# A nanobody on the helices of a Cro/CI family regulator

The surface this nanobody covers runs from the target's first helix, across a patch rich in alanines, and out along a proline-rich tail. It is largely nonpolar, with charged side chains around the rim. The target is a Cro/CI family transcriptional regulator from Pseudomonadota. Every structure and binding outcome here comes from computer prediction, not from measurement.

Target: MDALSRAVEIAKGQAALASAIGVKQQHVWNWLSRGRVPAEHCPAIERATAGAVRCEELRPDVAWGVLREQVEPTPEPAKAGA

Starting nanobody: EVQLVESGGGLVQPGGSLRLSCVGSGRTSSIISTGWYRQAPGQEPEFLARILDTGKIYYADSVKGRFTISRDLAKSTVYLQMDYLKPEDTAVYYCNALLSEPFRQAWGQGTQVTVSS

This is the structural model for those sequences.
């Protein structure tokens, strides 16, 4: 799973990514070891990487397109900063 | 806190080049990576490139070979060199910083790039 490894590097470590998405470091380590990210955590990883790693890359077997149809807004951080 | 300001956008003919700058200010030592994004009207934002504090670089496949990210640490500036520009590169270009402790993001206000004859 190349996408998860990229997310870990972008967040600057397994512990940092885990903290950013609200899980324990051991969860991230386990996902890396097994090569599989739970689908429920993919949106938080995408957000934590500012979209540099997408849900479709993390779990290509999941039909993310349906969810994107319902939640495709302009990015809010560019306007608000918070 | 960190503020980012993009510059260098403008009007350019197809095949031309532009160099964008993203100048950071404030607590820039908290930045763990900086990246470039673009958004065209009616489309979702697109990731282009990101440079980590270690110097490692990631590119989106759509811009590999044409766009180059780089940095000047003394000036707290990250650059995006864009070569062989095409009309489909027309968009507002944003820079984004990921910050440590707390883990947060900062976005610039964007700079317009228009590629047209």

Residues are numbered sequentially along each chain, with no antibody scheme. The nanobody's CDR1 and CDR2 loops meet the target between Arg6 and Lys12, CDR3 lies over the alanine patch, and the framework reaches the tail. Each trial mutates the baseline, the best nanobody so far.

## The first helix and the alanine patch

Trial 1. Would we expect S33A in CDR1, with L52I and D53E in CDR2, to weaken binding?

Prediction: Yes, greatly, and no reliable pose emerges. In the baseline, Ser33 grazes target Ile10, Leu52 rests on target Glu9 and Ile10, and Asp53 forms a salt bridge with target Lys12. Those contacts don't explain why such mild substitutions fare so poorly.

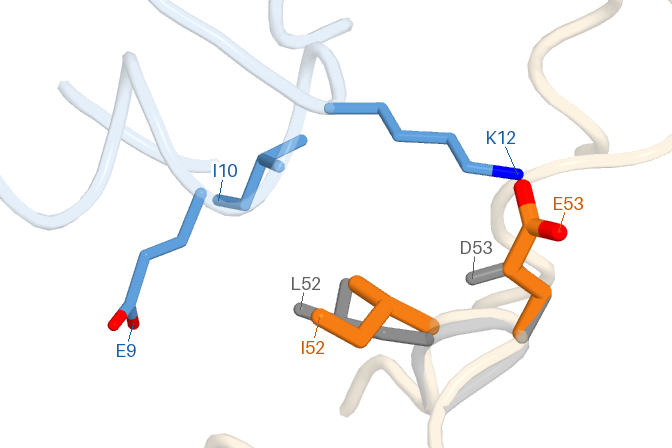
L52I and D53E laid onto the baseline pose near target Glu9, Ile10 and Lys12, with old side chains gray, new ones orange and target residues blue. Each close-up shows one of several predicted models, with close polar atoms joined by dashes; a bond that most other predictions lack is treated as absent in the text.

Trial 2. True or false: R50I in CDR2 with F103M in CDR3 binds less tightly than the baseline.

Prediction: False; it binds more tightly and becomes the baseline. Ile50 meets target Ile10 as arginine did, but brings no charge to that greasy side chain, a plausible gain. Flexible Met103 keeps phenylalanine's contacts with target Ala11 and Ala20 while giving up Ala48. Either mutation could be responsible.

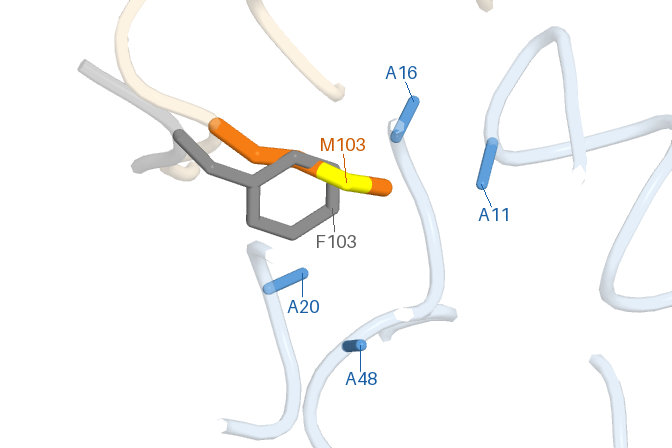
F103M beside target Ala11, Ala20 and Ala48.

Trial 3. If we swap in I32D in CDR1 and M103F, does the grip change?

Prediction: Yes, it loosens sharply. Asp32 gains a salt bridge to target Lys12 but loses isoleucine's contact with Ala11, and Phe103 trades target Ala11 for Ala48. A new charge pair is no guarantee of improvement.

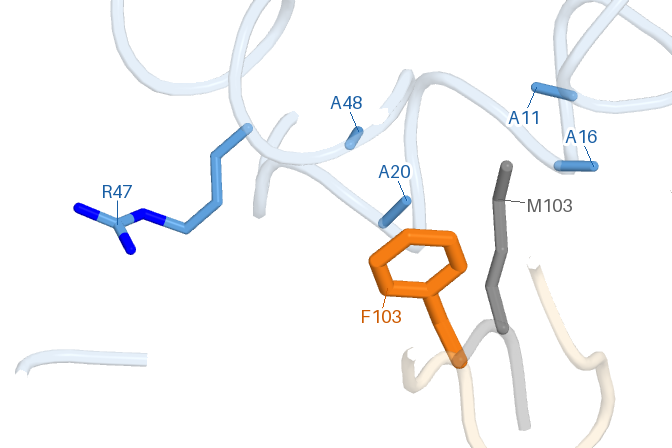
M103F against target Ala11, Ala20 and Ala48.

Trial 4. With I32W and the CDR3 mutation L98V, does the nanobody hold on as well as before?

Prediction: No, far less well. Trp32 leaves target Ala11 and hydrogen-bonds to the backbone of Glu9 and Ile10, while the shorter Val98 loses target Thr49. The nanobody's Asp53 also loses its salt bridge, perhaps displaced by the bulky ring.

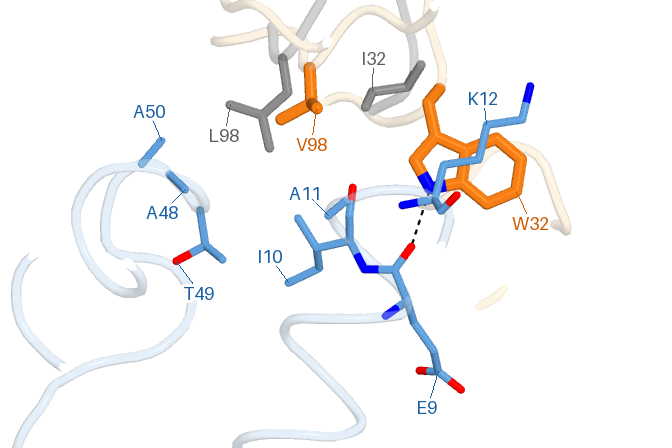
I32W and L98V among target Ile10, Ala11, Lys12 and Thr49.

Trial 5. Should we anticipate weaker binding from I32N with M103F?

Prediction: No, it is comparable, and the baseline stays. Asn32 keeps target Lys12 but not Ala11, and Phe103 again trades Ala11 for Ala48. Only position 32 differs from trial 3, so the trouble there appears to be aspartate's charge, which may be costly to shield from water.

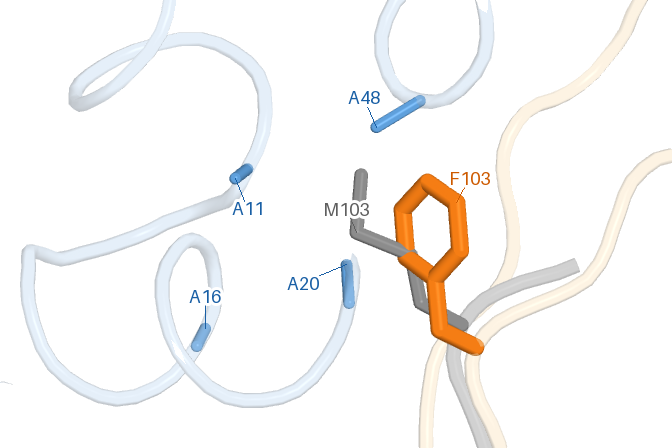
M103F near target Ala11, Ala20 and Ala48.

Trial 6. True or false: K56Q in CDR2 with L98E loosens the hold.

Prediction: True, severely, with no dependable pose. Glutamine cannot reproduce Lys56's salt bridge to target Glu9, and glutamate puts a charge where Leu98 lay against target Thr49. Either could hurt.

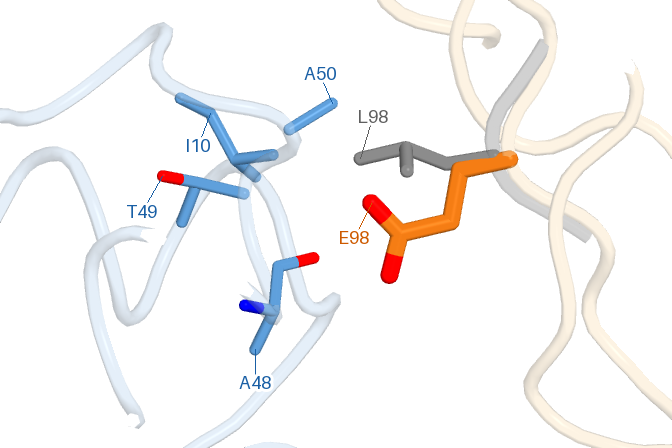
L98E laid onto the baseline pose near target Ala48, Thr49 and Ala50.

## Around target Glu9, Ile10 and Lys12

Trial 7. Do L52I, D53E and the CDR3 mutation P102G make any difference?

Prediction: Yes, the hold improves, and all three carry forward. Ile52 still covers target Glu9 and Ile10, and Glu53 still pairs with Lys12. Gly102 brushes target Ala20, where proline made no steady contact. Its neighbour Met103 now reaches target Leu17 and Ala48, possibly because glycine frees the loop. The same CDR2 pair appeared in trial 1, so the surrounding sequence evidently matters.

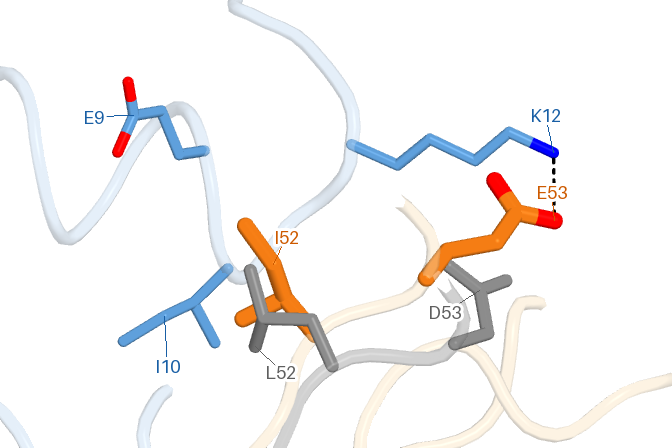
L52I and D53E beside target Glu9, Ile10 and Lys12.

Trial 8. Does binding hold up with I52Y, K56Y and Y58H, all in CDR2?

Prediction: No, it falls steeply, and the pose is uncertain. Two large rings replace Ile52 and Lys56, possibly crowding target Glu9 and certainly removing its charged partner. Histidine replaces a tyrosine that touched target Arg6 and hydrogen-bonded to Glu9.

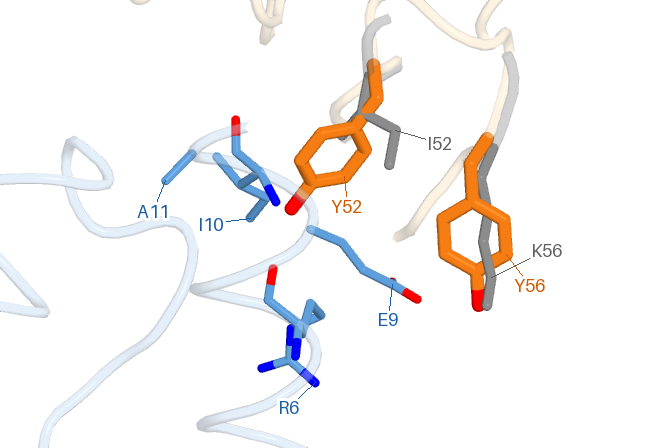
I52Y and K56Y laid onto the baseline pose by target Arg6, Glu9 and Ile10.

Trial 9. Would we expect I32K, E53A and L98N to bind less well?

Prediction: Yes, much less well, with no trustworthy pose. Polar side chains replace the nonpolar ones on target Ala11 and Thr49, and alanine cannot form a salt bridge with target Lys12. The damage could come from any of these.

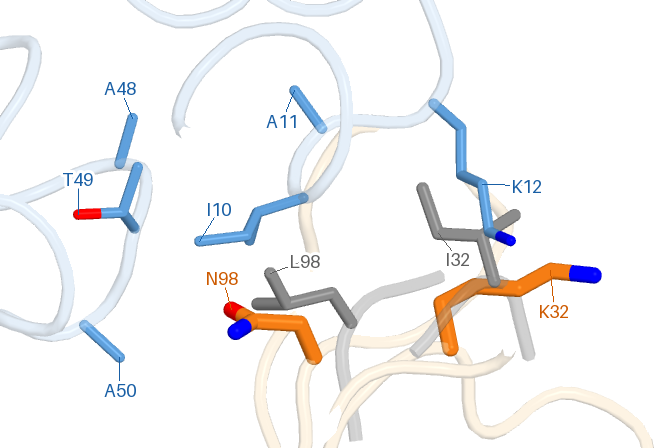
L98N and I32K near target Ala11, Lys12 and Thr49.

Trial 10. True or false: I32G, S33D and L98R give a looser complex.

Prediction: True, far looser, and the nanobody finds no clear position. Glycine removes the side chain that covered target Ala11, while charges arrive beside target Ile10 and Thr49, probably a poor match for this surface.

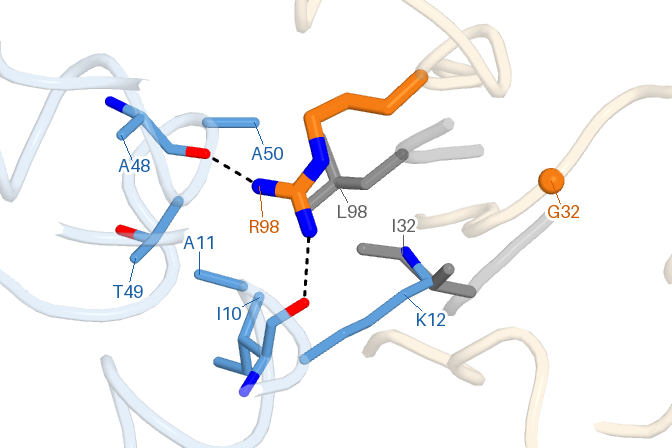
L98R and I32G near target Ile10, Ala11 and Thr49.

Trial 11. If we swap in I50R, I52L and G102Y, does the hold change?

Prediction: Yes, it weakens, and the pose shifts. Arg50 only skims target Ile10, where isoleucine sat firmly. Leu52 keeps target Glu9 and Ile10, and Tyr102 finds Ser19. Together with trial 2, this suggests isoleucine suits position 50 better than arginine, though neither trial isolates it.

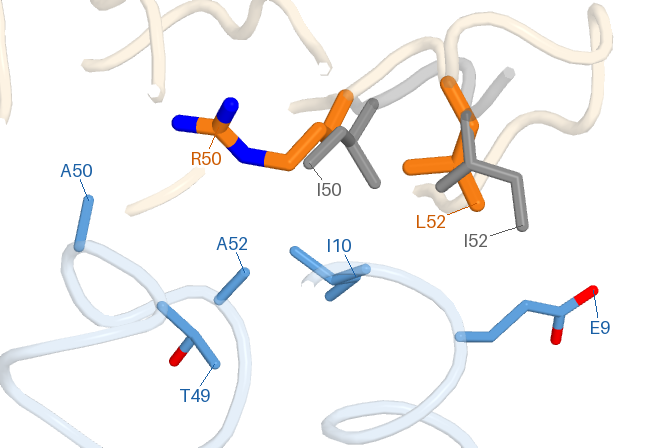
I52L and I50R by target Glu9, Ile10, Thr49 and Ala50.

Trial 12. Is the grip as good with S33R, Y58H and the CDR3 mutation N96R?

Prediction: No, it is far poorer, without a credible pose. Ser33 and Asn96 only grazed target Ile10 and Ala50, but there may be no room there for long, charged arginines. Tyrosine's contacts with target Arg6 and Glu9 are also at stake.

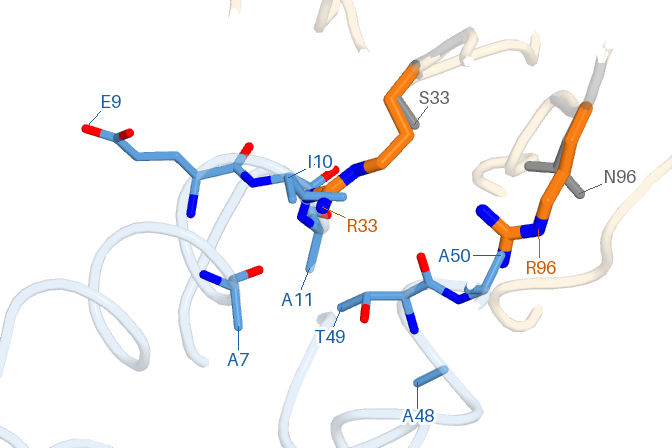
S33R and N96R laid onto the baseline pose near target Ile10 and Ala50.

Trial 13. Should I50L with Y58H be expected to weaken binding?

Prediction: Yes, it binds less well. Leu50 still meets target Ile10, and His58 keeps both target Arg6 and the hydrogen bond to Glu9. Some framework contact with the target's tail is lost, but the local contacts offer no clear explanation.

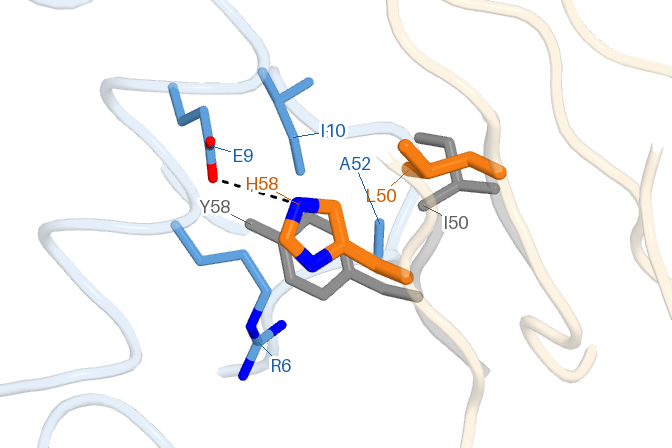
Y58H and I50L beside target Arg6, Glu9 and Ile10.

Trial 14. True or false: E53D with N96K binds less tightly.

Prediction: True, by a wide margin. Asp53 keeps the salt bridge to target Lys12, and Lys96 grazes target Ala50 as asparagine did, yet Met103 loses target Leu17 and Ala48. Aspartate served in earlier baselines, so suspicion leans toward a lysine that unsettles CDR3.

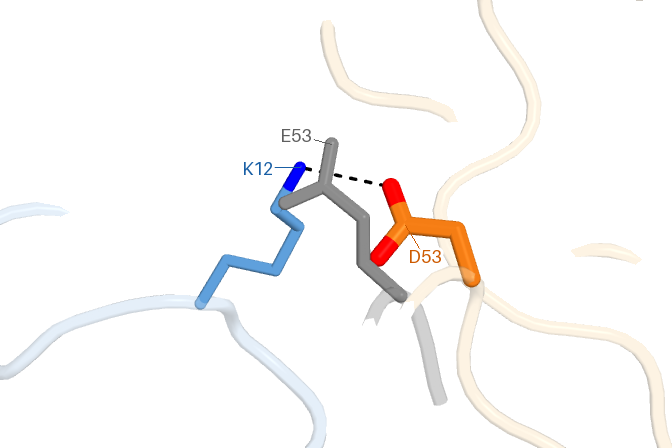
E53D beside target Lys12.

Trial 15. Do I52F, E53K and L98N alter the hold?

Prediction: Yes, it drops drastically, and no pose is convincing. Lysine puts a like charge where Glu53 paired with target Lys12. Phenylalanine adds bulk over target Glu9 and Ile10, and asparagine replaces the leucine on target Thr49.

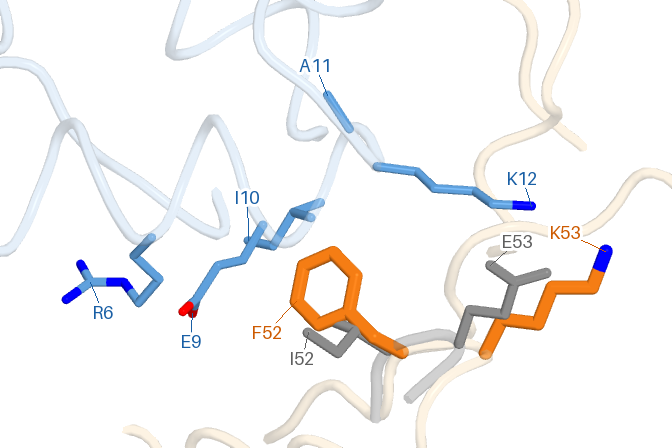
I52F and E53K laid onto the baseline pose by target Glu9, Ile10 and Lys12.

## From target Arg6 across to Ala20

Trial 16. With S33A and Y58W, does the nanobody still hold on as well?

Prediction: Yes, and even better, making this the baseline. Ala33 grazes target Ile10 just as serine did. Trp58 gives up tyrosine's hydrogen bond to target Glu9 but lies across Arg6, Glu9 and Ile10. That broader cover is the likelier source of the gain, although the mutations arrive together.

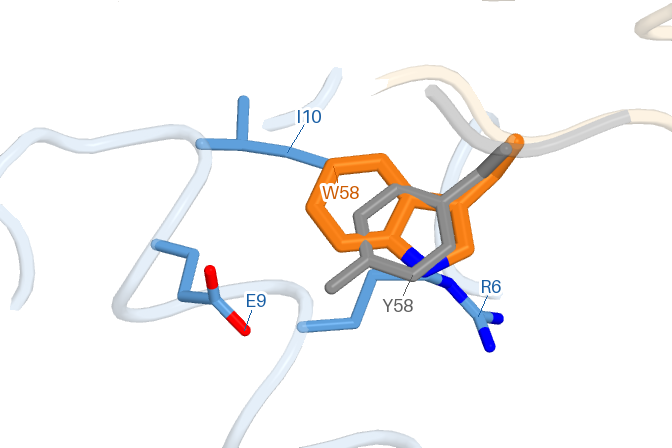
Y58W against target Arg6, Glu9 and Ile10.

Trial 17. Would we anticipate weaker binding from I32K, N96F and G102N?

Prediction: Yes, far weaker. Phe96 settles against target Ala50, and Asn102 hydrogen-bonds to target Ser19 and the backbone of Ala20. But Lys32 loses target Ala11 and sits close to Lys12, a repulsion that may outweigh those additions.

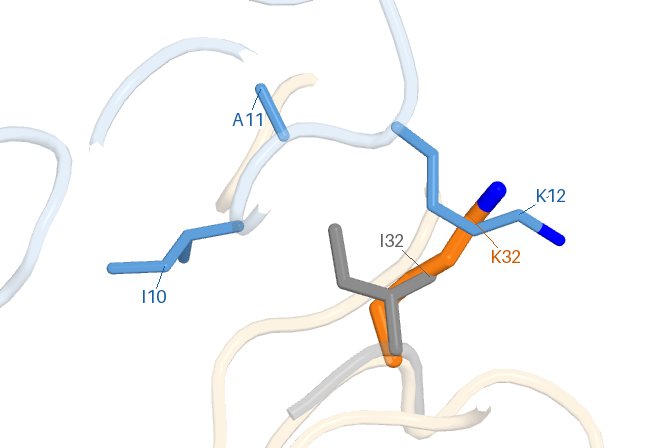
I32K near target Ile10, Ala11 and Lys12.

Trial 18. True or false: W58Y with M103Y loosens the grip.

Prediction: True, greatly. Tyr58 regains its hydrogen bond but covers less of the helix. Met103 touched target Ala11, Leu17, Ala20, Ala48 and Thr49, whereas Tyr103 reaches only Ala16 and Ala20, suggesting that its rigid, polar-tipped ring fits the patch less well.

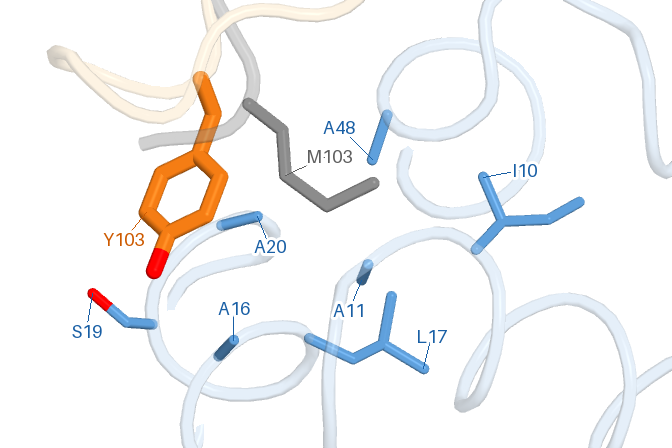
M103Y among target Ala11, Ala16, Leu17, Ala20 and Ala48.

Trial 19. If we swap in I50V and K56P, does anything change?

Prediction: Yes, binding is much weaker, with no reliable pose. Valine offers target Ile10 less surface, while proline removes the charged partner of target Glu9 and may distort CDR2.

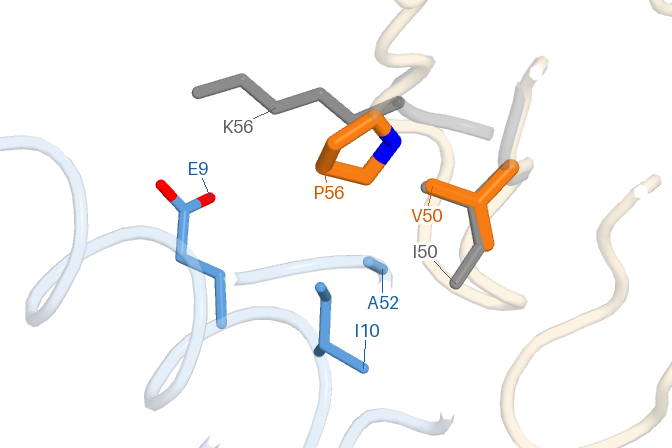
I50V and K56P laid onto the baseline pose near target Glu9 and Ile10.

## The whole interface

The best design comes from trial 16 and carries S33A, R50I, L52I, D53E, Y58W, P102G and F103M. It has a confident modelled interface and is predicted to bind far better than the starting nanobody.

Final nanobody: EVQLVESGGGLVQPGGSLRLSCVGSGRTSSIIATGWYRQAPGQEPEFLAIIIETGKIWYADSVKGRFTISRDLAKSTVYLQMDYLKPEDTAVYYCNALLSEGMRQAWGQGTQVTVSS

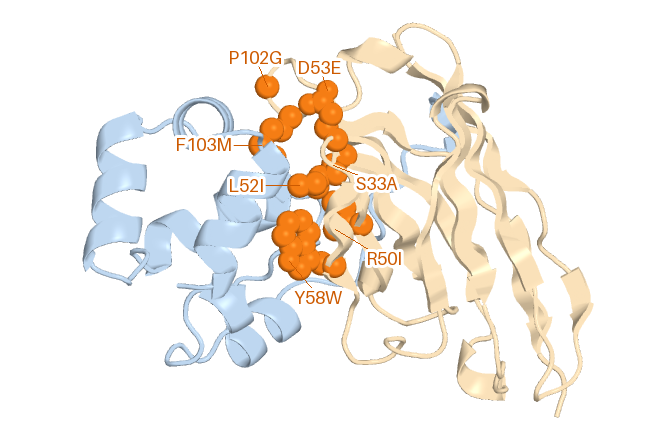
The final complex, with the target pale blue, the nanobody pale orange and side chains that differ from the start as orange spheres.

The predictions favor nonpolar cover over the target's first helix, supplied by the nanobody's Ile50, Ile52 and broad Trp58 around target Ile10. On the alanine patch, they favor flexible Met103 beside Gly102, with Leu98 on target Thr49 and Ile32 on target Ala11, though neutral asparagine is tolerated at 32.

At the rim they favor complementary charges: an acid at 53 for target Lys12, and Lys56 for target Glu9. Untested but persistent contacts complete the interface, including the nanobody's Tyr37 and Gln105 on target Ala50, Glu44 paired with target Arg54, and Pro45 and Trp107 on the tail.

The predictions disfavor variants with charges at 32, 33, 96 or 98, aromatic rings at 52, or no lysine at 56, though these changes always come with other mutations. On this target, they tend to reward close nonpolar fit over extra hydrogen bonds.